The starting design is a 74-residue helical minibinder, modelled against a TsaA-like domain-containing protein.

Target sequence: MFLLKQIGVIRSPFKSPSECPFQGRFSQERFTIELFPEYEEGLKDIETCTHLIVLYWLDRANRDRLIAIPPFDKREHGVFATRSPHRPNPIGFSVVKLLEVRGRELVVEGLDAVDGTPVVDIKPYSSKIDCVENARIGWFEEV

Starting binder sequence: GSRENYQIDDLTEEELEEVLRYFGRKYPEEVGEEVERALKLSEEEKREALKRIFMRPDDESDYFYLEEVLERNR

Here is the predicted structure of the unmutated complex.
């Protein structure tokens, strides 16, 4: 059996996607990632990172989908060639700016998640490793 | 199947403008100018702009946002 461990939760003032007003041009939106106590030791040196990859669980998603029909394309595509949340493992992926560390709480900017969203993992973002310029999704060009 | 029940083609013009403004705020450097231009154009031109914007880097939350808008008054 394969089981993920939830390491924390996202704290947000918003309870649904439409309540997440992105006020983003001045980036006044702040979110908190709260880790459970048993994972606090994993935060050693996290304050030295400017940006983090956050993996979180989209528990509203339909997990029985292998085919997606995107909102902009009436054709079917395999879910793994899309960014649809409706997929076997609906893992959200965000690169966030770390603003402050308060014990087990990380104050971040750049999340777009509702309050209570489960956090699965956190990794440091590295522009030398994680950015691939000129990457393509080929079927996008056919739309 | 019936997997296209969340289509940009199903948005009203008012909803198109709402969703376009959402993307303009969320991705101001990437699509802000395109959104500002589209808001001054015809309904069909707004719809085509939104389709192009959805094809750019987006994340899973943008899908849920669109779904919520489409479900709100249906």
């Amino acid at each position: 059996m394969f089981l993920l461990k939830q390491i924390g939760v996202i704290r947000s003032p918003f309870k649904s996607p439409s309540e997440c007003p992105f006020q983003g041009r001045f980036s006044q939106e702040r979110f908190t990632i709260e880790l459970f106590p048993e994972y606090e030791e994993g935060l050693k040196d996290i304050e030295t990172c400017t940006h983090l990859i956050v993996l979180y669980w989209l528990d509203r998603a339909n997990r029985d989908r292998l085919i997606a029909i995107p909102p902009f394309d009436k054709r079917e595509h395999g879910v793994f060639a899309t960014r649809s949340p409706h997929r076997p493992n609906p893992i959200g992926f965000s690169v966030v700016k770390l603003l402050e560390v308060r014990g087990r709480e990380l104050v971040v900017e750049g999340l777009d998640a509702v309050d209570g969203t489960p956090v699965v993992d956190i990794k440091p973002y590295s522009s030398k490793i994680d950015c691939v310029e000129n990457a393509r999704i080929g079927w996008f060009e056919e739309v | 199947g019936s997997r296209e029940n969340y289509q940009i083609d199903d948005l009203t013009e008012e909803e198109l403008e709402e969703v376009l403004r959402y993307f303009g705020r969320k991705y101001p450097e990437e699509v802000g100018e395109e959104v500002e231009r589209a808001l001054k154009l015809s309904e069909e031109e707004k719809r085509e702009a939104l389709k192009r914007i959805f094809m750019r880097p987006d994340d899973e939350s943008d899908y849920f946002y669109l779904e919520e808008v489409l479900e709100r008054n249906r």

The binder rests mainly on the target's loops. Its N-terminal loop and helix 3 gather around target P71 and F72, helix 4 runs past target L58, P85 and H86, and helix 1 reaches target D112. Every structure here is computed, and the effect of each mutation is inferred from prediction rather than measured.

With V31S, D62H and F64L in place, predicted binding is stronger than for the starting design. In helix 4, D62H removes a negative charge beside target D112, plausibly easing repulsion. The smaller L64 keeps target P17, L58 and P85 but gives up R60, A61 and H86, while position 31 in helix 2 has no lasting contact either way. No single mutation can take the credit, and all three are carried forward.

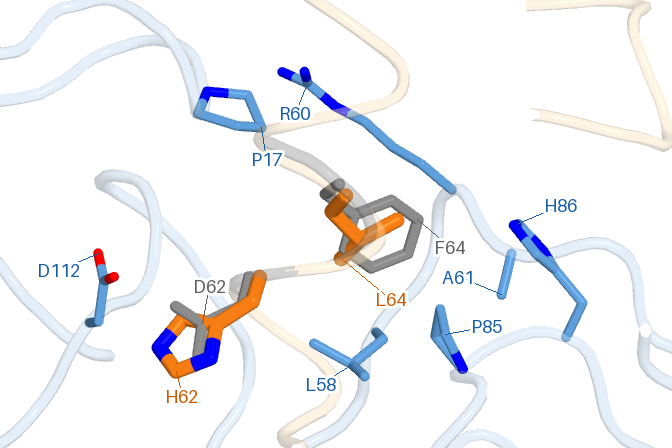
F64L and D62H near target L58, P85 and D112, with old side chains gray, new ones orange and target residues blue. Only one of the repeated predictions is pictured each time, with dashes for its possible hydrogen bonds; the discussion ignores those that don't recur across predictions.

All told, the R25P, L64K and Y65R variant is predicted to bind far more weakly than the best design so far. Binder R25 had touched target F22, L64 had met P17, L58 and P85, and Y65 had met P17 and S18. The variant cannot be placed reliably and is dropped. Proline may disrupt helix 1, and lysine may suit the nonpolar patch poorly.

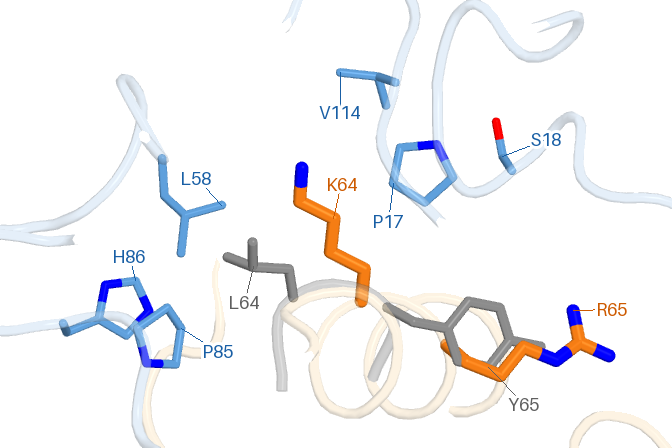
L64K and Y65R with target P17, S18, L58 and P85.

The computed affinity of the E4D, S61D and E68Y variant comes out far behind the best design so far. Previously, binder E4 formed a salt bridge with target R65, S61 lay against target D112, and E68 hydrogen-bonded to target S16 and S18. No dependable arrangement replaces these contacts. Repulsion between binder D61 and target D112 is one possible cause.

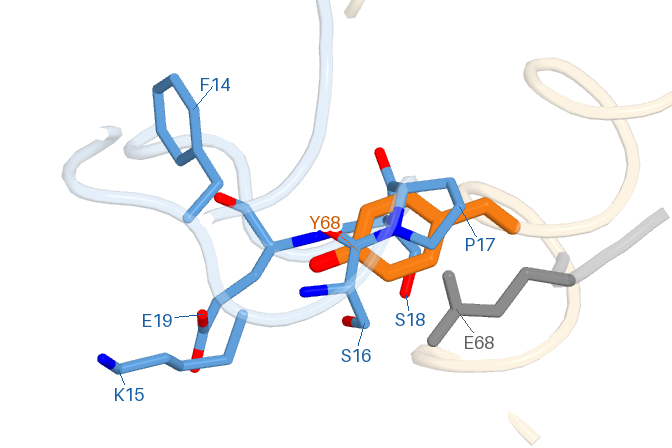
E68Y near target S16, P17 and S18, with the variant laid onto the earlier design's pose.

With Q7H, binding is expected to decrease relative to the best design so far. In the N-terminal loop, glutamine hydrogen-bonds to the backbone of target P70 and touches P71. Histidine bonds instead to the backbone of P71 and D73, and touches P71, F72 and K74. The wider contact brings no benefit, suggesting that the original bond's geometry suits this loop better.

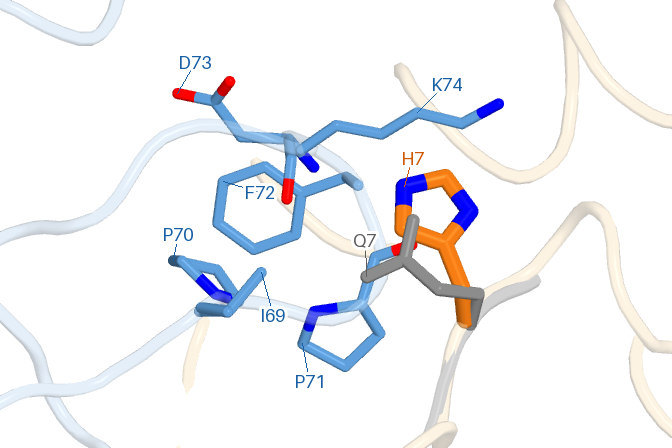
Q7H beside the target loop from I69 to K74.

Together, E4D, N5S and I8R are predicted to be strongly affinity-reducing. Binder E4 had paired with target R65, N5 had grazed I69, and I8 had shared a backbone hydrogen bond with P71 while covering P71 and F72. The variant's placement is uncertain. Arginine may be a poor match for those nonpolar rings, although its effect is not isolated.

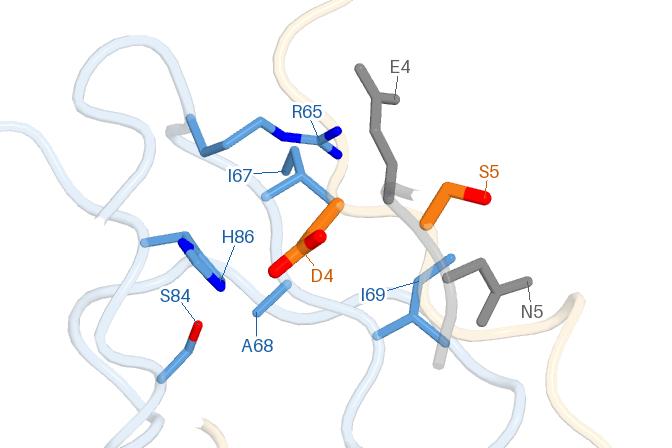
E4D and N5S near target R65 and I69, with the variant superimposed on the earlier design's pose.

If L66N is engineered into this binder, the target is expected to find it a far looser partner. From helix 4, leucine rests against target P71, whereas with asparagine no convincing complex emerges. This lone mutation suggests that nonpolar bulk is needed here, to cover the proline or support the binder's fold. L66 stays.

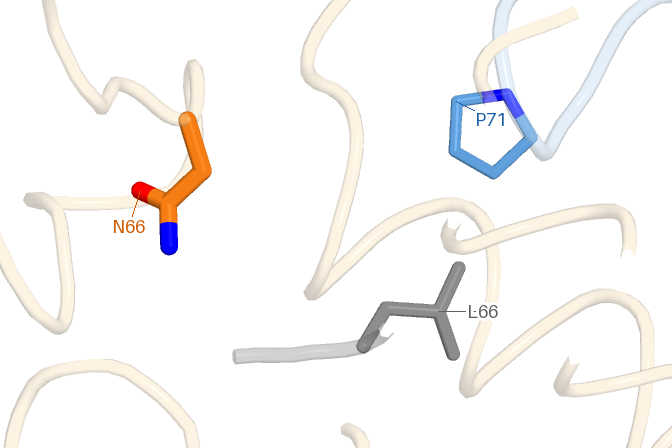
L66N beside target P71, with the variant laid onto the earlier design's pose.

With P57H in place, predicted binding is far stronger than for the best design so far. Neither residue, at the end of helix 3, makes lasting contact with the target, and neighbouring binder D58 loses a hydrogen bond to the backbone of target R83. The contacts do not explain the gain, though removing proline may relax the local backbone. The mutation is carried forward.

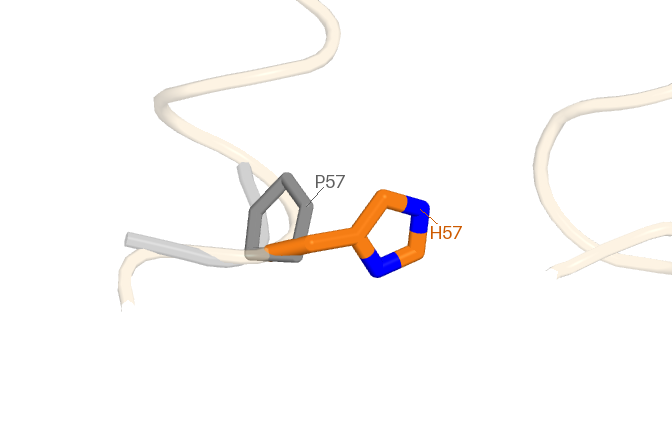
P57H, with no target residue close enough to be drawn.

Overall, the D9R, L66K and E67D variant is predicted to bind far more weakly than the design now carrying H57. D9R turns a salt bridge with target K74 into a meeting of positive charges. Binder K66 loses target P71, and the shorter D67 loses the hydrogen bond to target H86. The binder also shifts, and any of these changes could contribute.

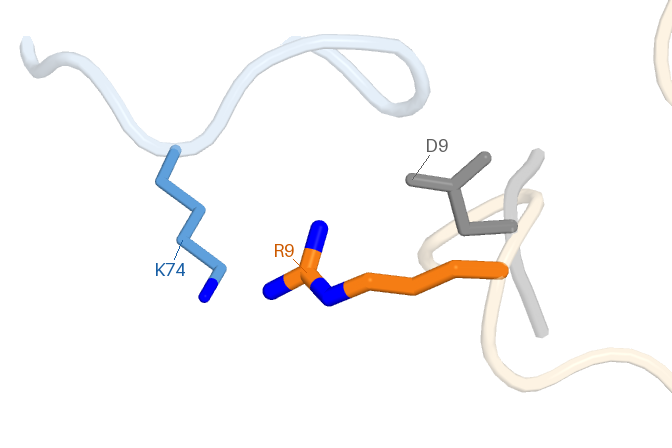
D9R beside target K74.

The modelled affinity of the R25M variant comes out about even with the best design so far. In that design, this helix 1 arginine has no persistent partner, whereas methionine reaches target P21, F22 and R25. The added contact appears to contribute little, and the mutation is not kept.

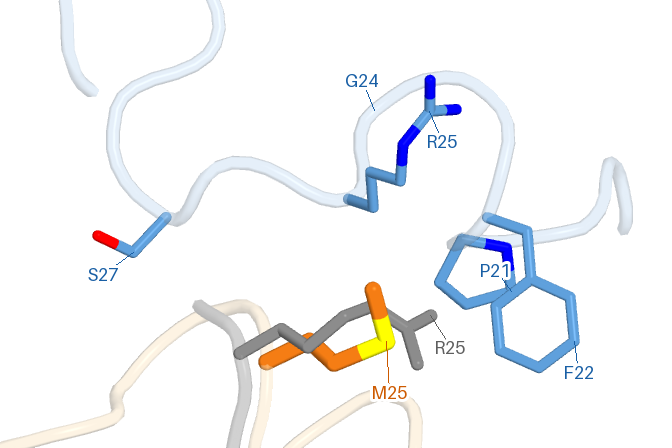
Binder R25M near target P21, F22 and R25.

Once K26H, M55I and L64Y are introduced, binding is expected to fall below that of the best design so far. Binder H26 still touches target D112 but lacks lysine's salt bridge, and I55 retains target F72, F140 and V143. Binder Y64 adds hydrogen bonds to the backbone of target L58, R60 and A61. The lost charge pair may outweigh these additions, but the mutations cannot be separated.

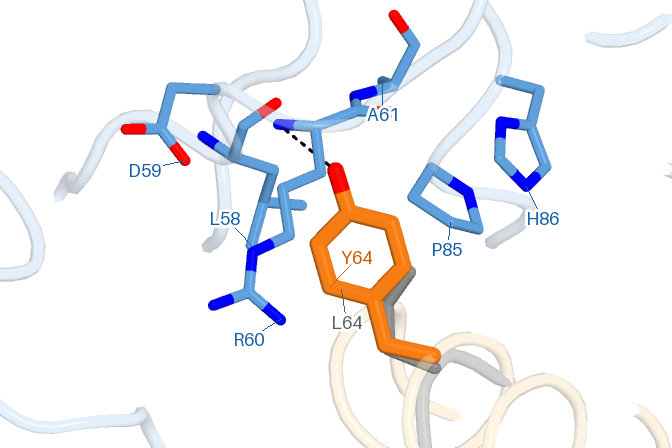
L64Y among target L58, R60, A61 and P85.

The combination of F54V, L66F and E67I is computed to be strongly affinity-reducing. In helix 3, the smaller V54 keeps target F72 but no longer reaches P71. Binder F66 still meets that proline, while I67 loses the hydrogen bond and contact with target H86. Thinner coverage of both target loops is a plausible explanation.

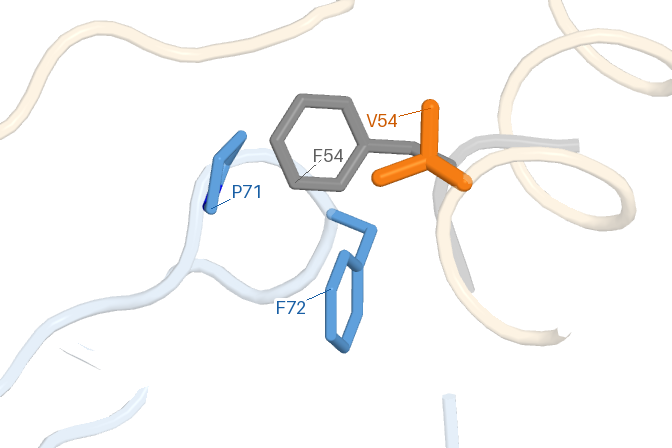
F54V beside target P71 and F72.

If the binder carries F54V, M55L and E60Y, the target is predicted to find it a looser partner. Binder V54 again loses target P71, while L55 keeps methionine's partners. In helix 4, Y60 gains hydrogen bonds to target Y56 and the backbone of R83 and D112, but forfeits the salt bridge to R83. The new bonds apparently fail to offset the losses.

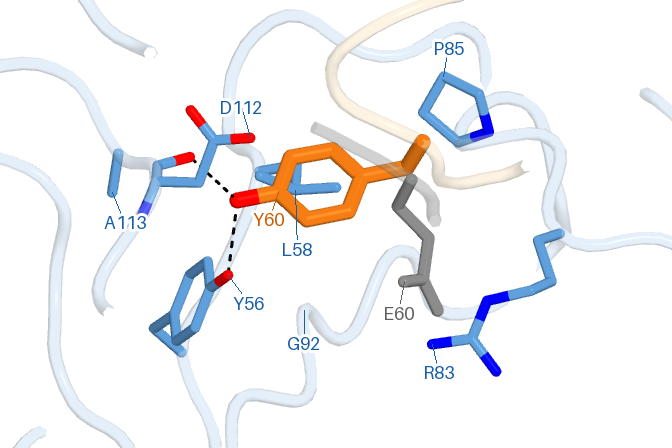
E60Y among target Y56, L58, R83, P85 and D112.

With D58R in place, modelled binding is far weaker than for the best design so far. This loop aspartate lies against target R83 and F140, and arginine retains only F140. Elsewhere, binder E4 loses its salt bridge and I8 loses target F72. A positive charge near target R83 probably unsettles the fit beyond its own site.

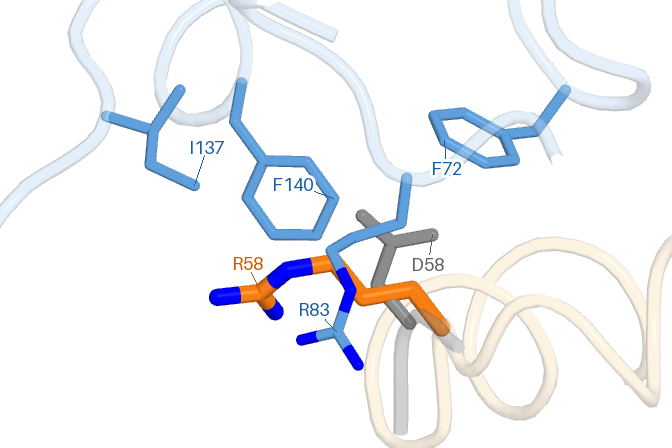
D58R near target F72, R83 and F140.

Taken as a whole, the R25N, D59Y and E60V variant is predicted to bind more weakly. Binder D59 and E60 each formed a salt bridge with target R83. Now Y59 has no regular partner, V60 keeps only target L58 and P85, and N25 picks up target F22. Removing both acids from around R83 is a likely cost.

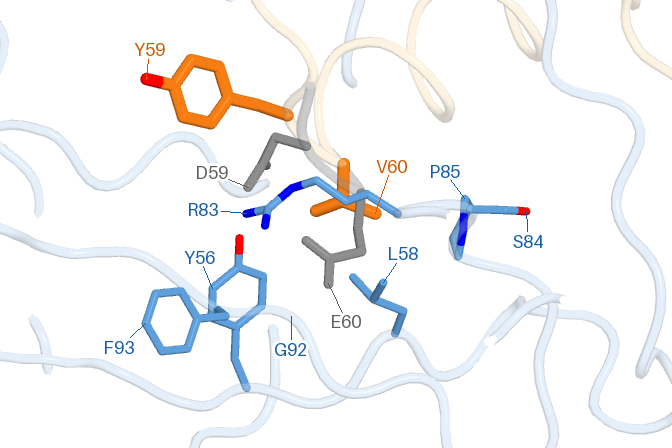
E60V and D59Y near target Y56, L58, R83 and P85.

The predicted affinity of the D59G variant, set against the best design so far, comes out roughly even. Glycine in this loop only brushes target R83, while binder R25 and K26 gain salt bridges to target E29. The bridge from D59 thus seems dispensable while D58 and E60 remain, though the new pairs may compensate. The mutation is not adopted.

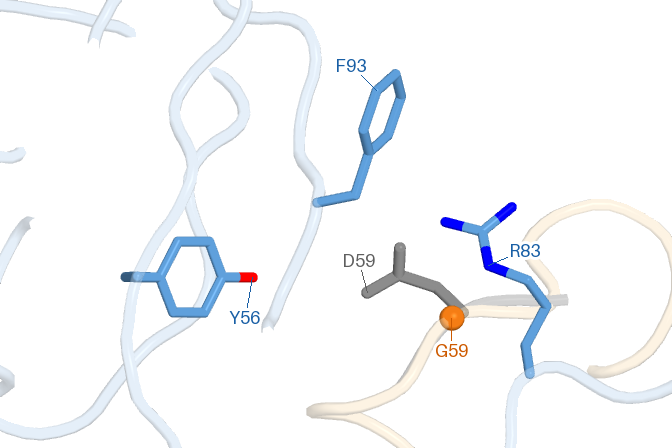
D59G near target Y56, R83 and F93.

With L64I, binding is expected to stay about level with the best design so far. Leucine touches target L58 and P85, whereas isoleucine, branching closer to the backbone, touches only P85. The L58 contact seems to matter little from this position, and leucine is retained.

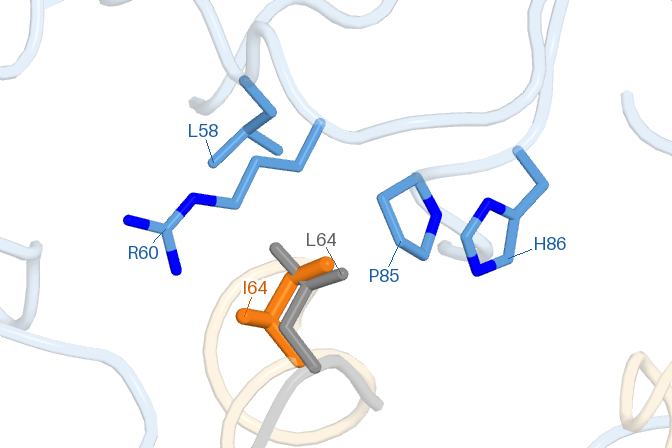
L64I near target L58, R60, P85 and H86.

The best design overall carries V31S, P57H, D62H and F64L. Its interface is confidently modelled, and it is predicted to bind far more strongly than the starting design.

Final binder sequence: GSRENYQIDDLTEEELEEVLRYFGRKYPEESGEEVERALKLSEEEKREALKRIFMRHDDESHYLYLEEVLERNR

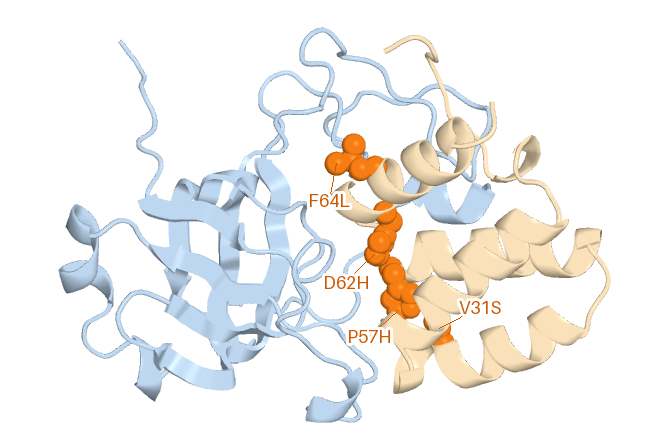
The whole final complex, with the target pale blue, the binder pale orange and side chains that differ from the start as orange spheres.

For this target, the predictions favor nonpolar cover over P71 and F72, supplied by binder I8, F54, M55 and L66, with Y63 spanning target P71 and P85. The evidence is clearest for keeping L66 nonpolar. Nearby, glutamine is preferred to histidine at binder position 7, and either leucine or isoleucine serves at position 64 against target P85.

They also favor matched charges. Binder D58 and E60 face target R83, where arginine at position 58 is costly but D59 can be spared. Combined mutations suggest, less directly, keeping binder D9 for target K74, K26 for target D112 and E67 for target H86, and avoiding acids at binder positions 61 and 62 beside D112. At binder position 57, histidine is much preferred to proline despite having no lasting target contact. Extra contacts alone bring no dependable predicted gain, and trading an existing charge pair or nonpolar cover for them is best avoided.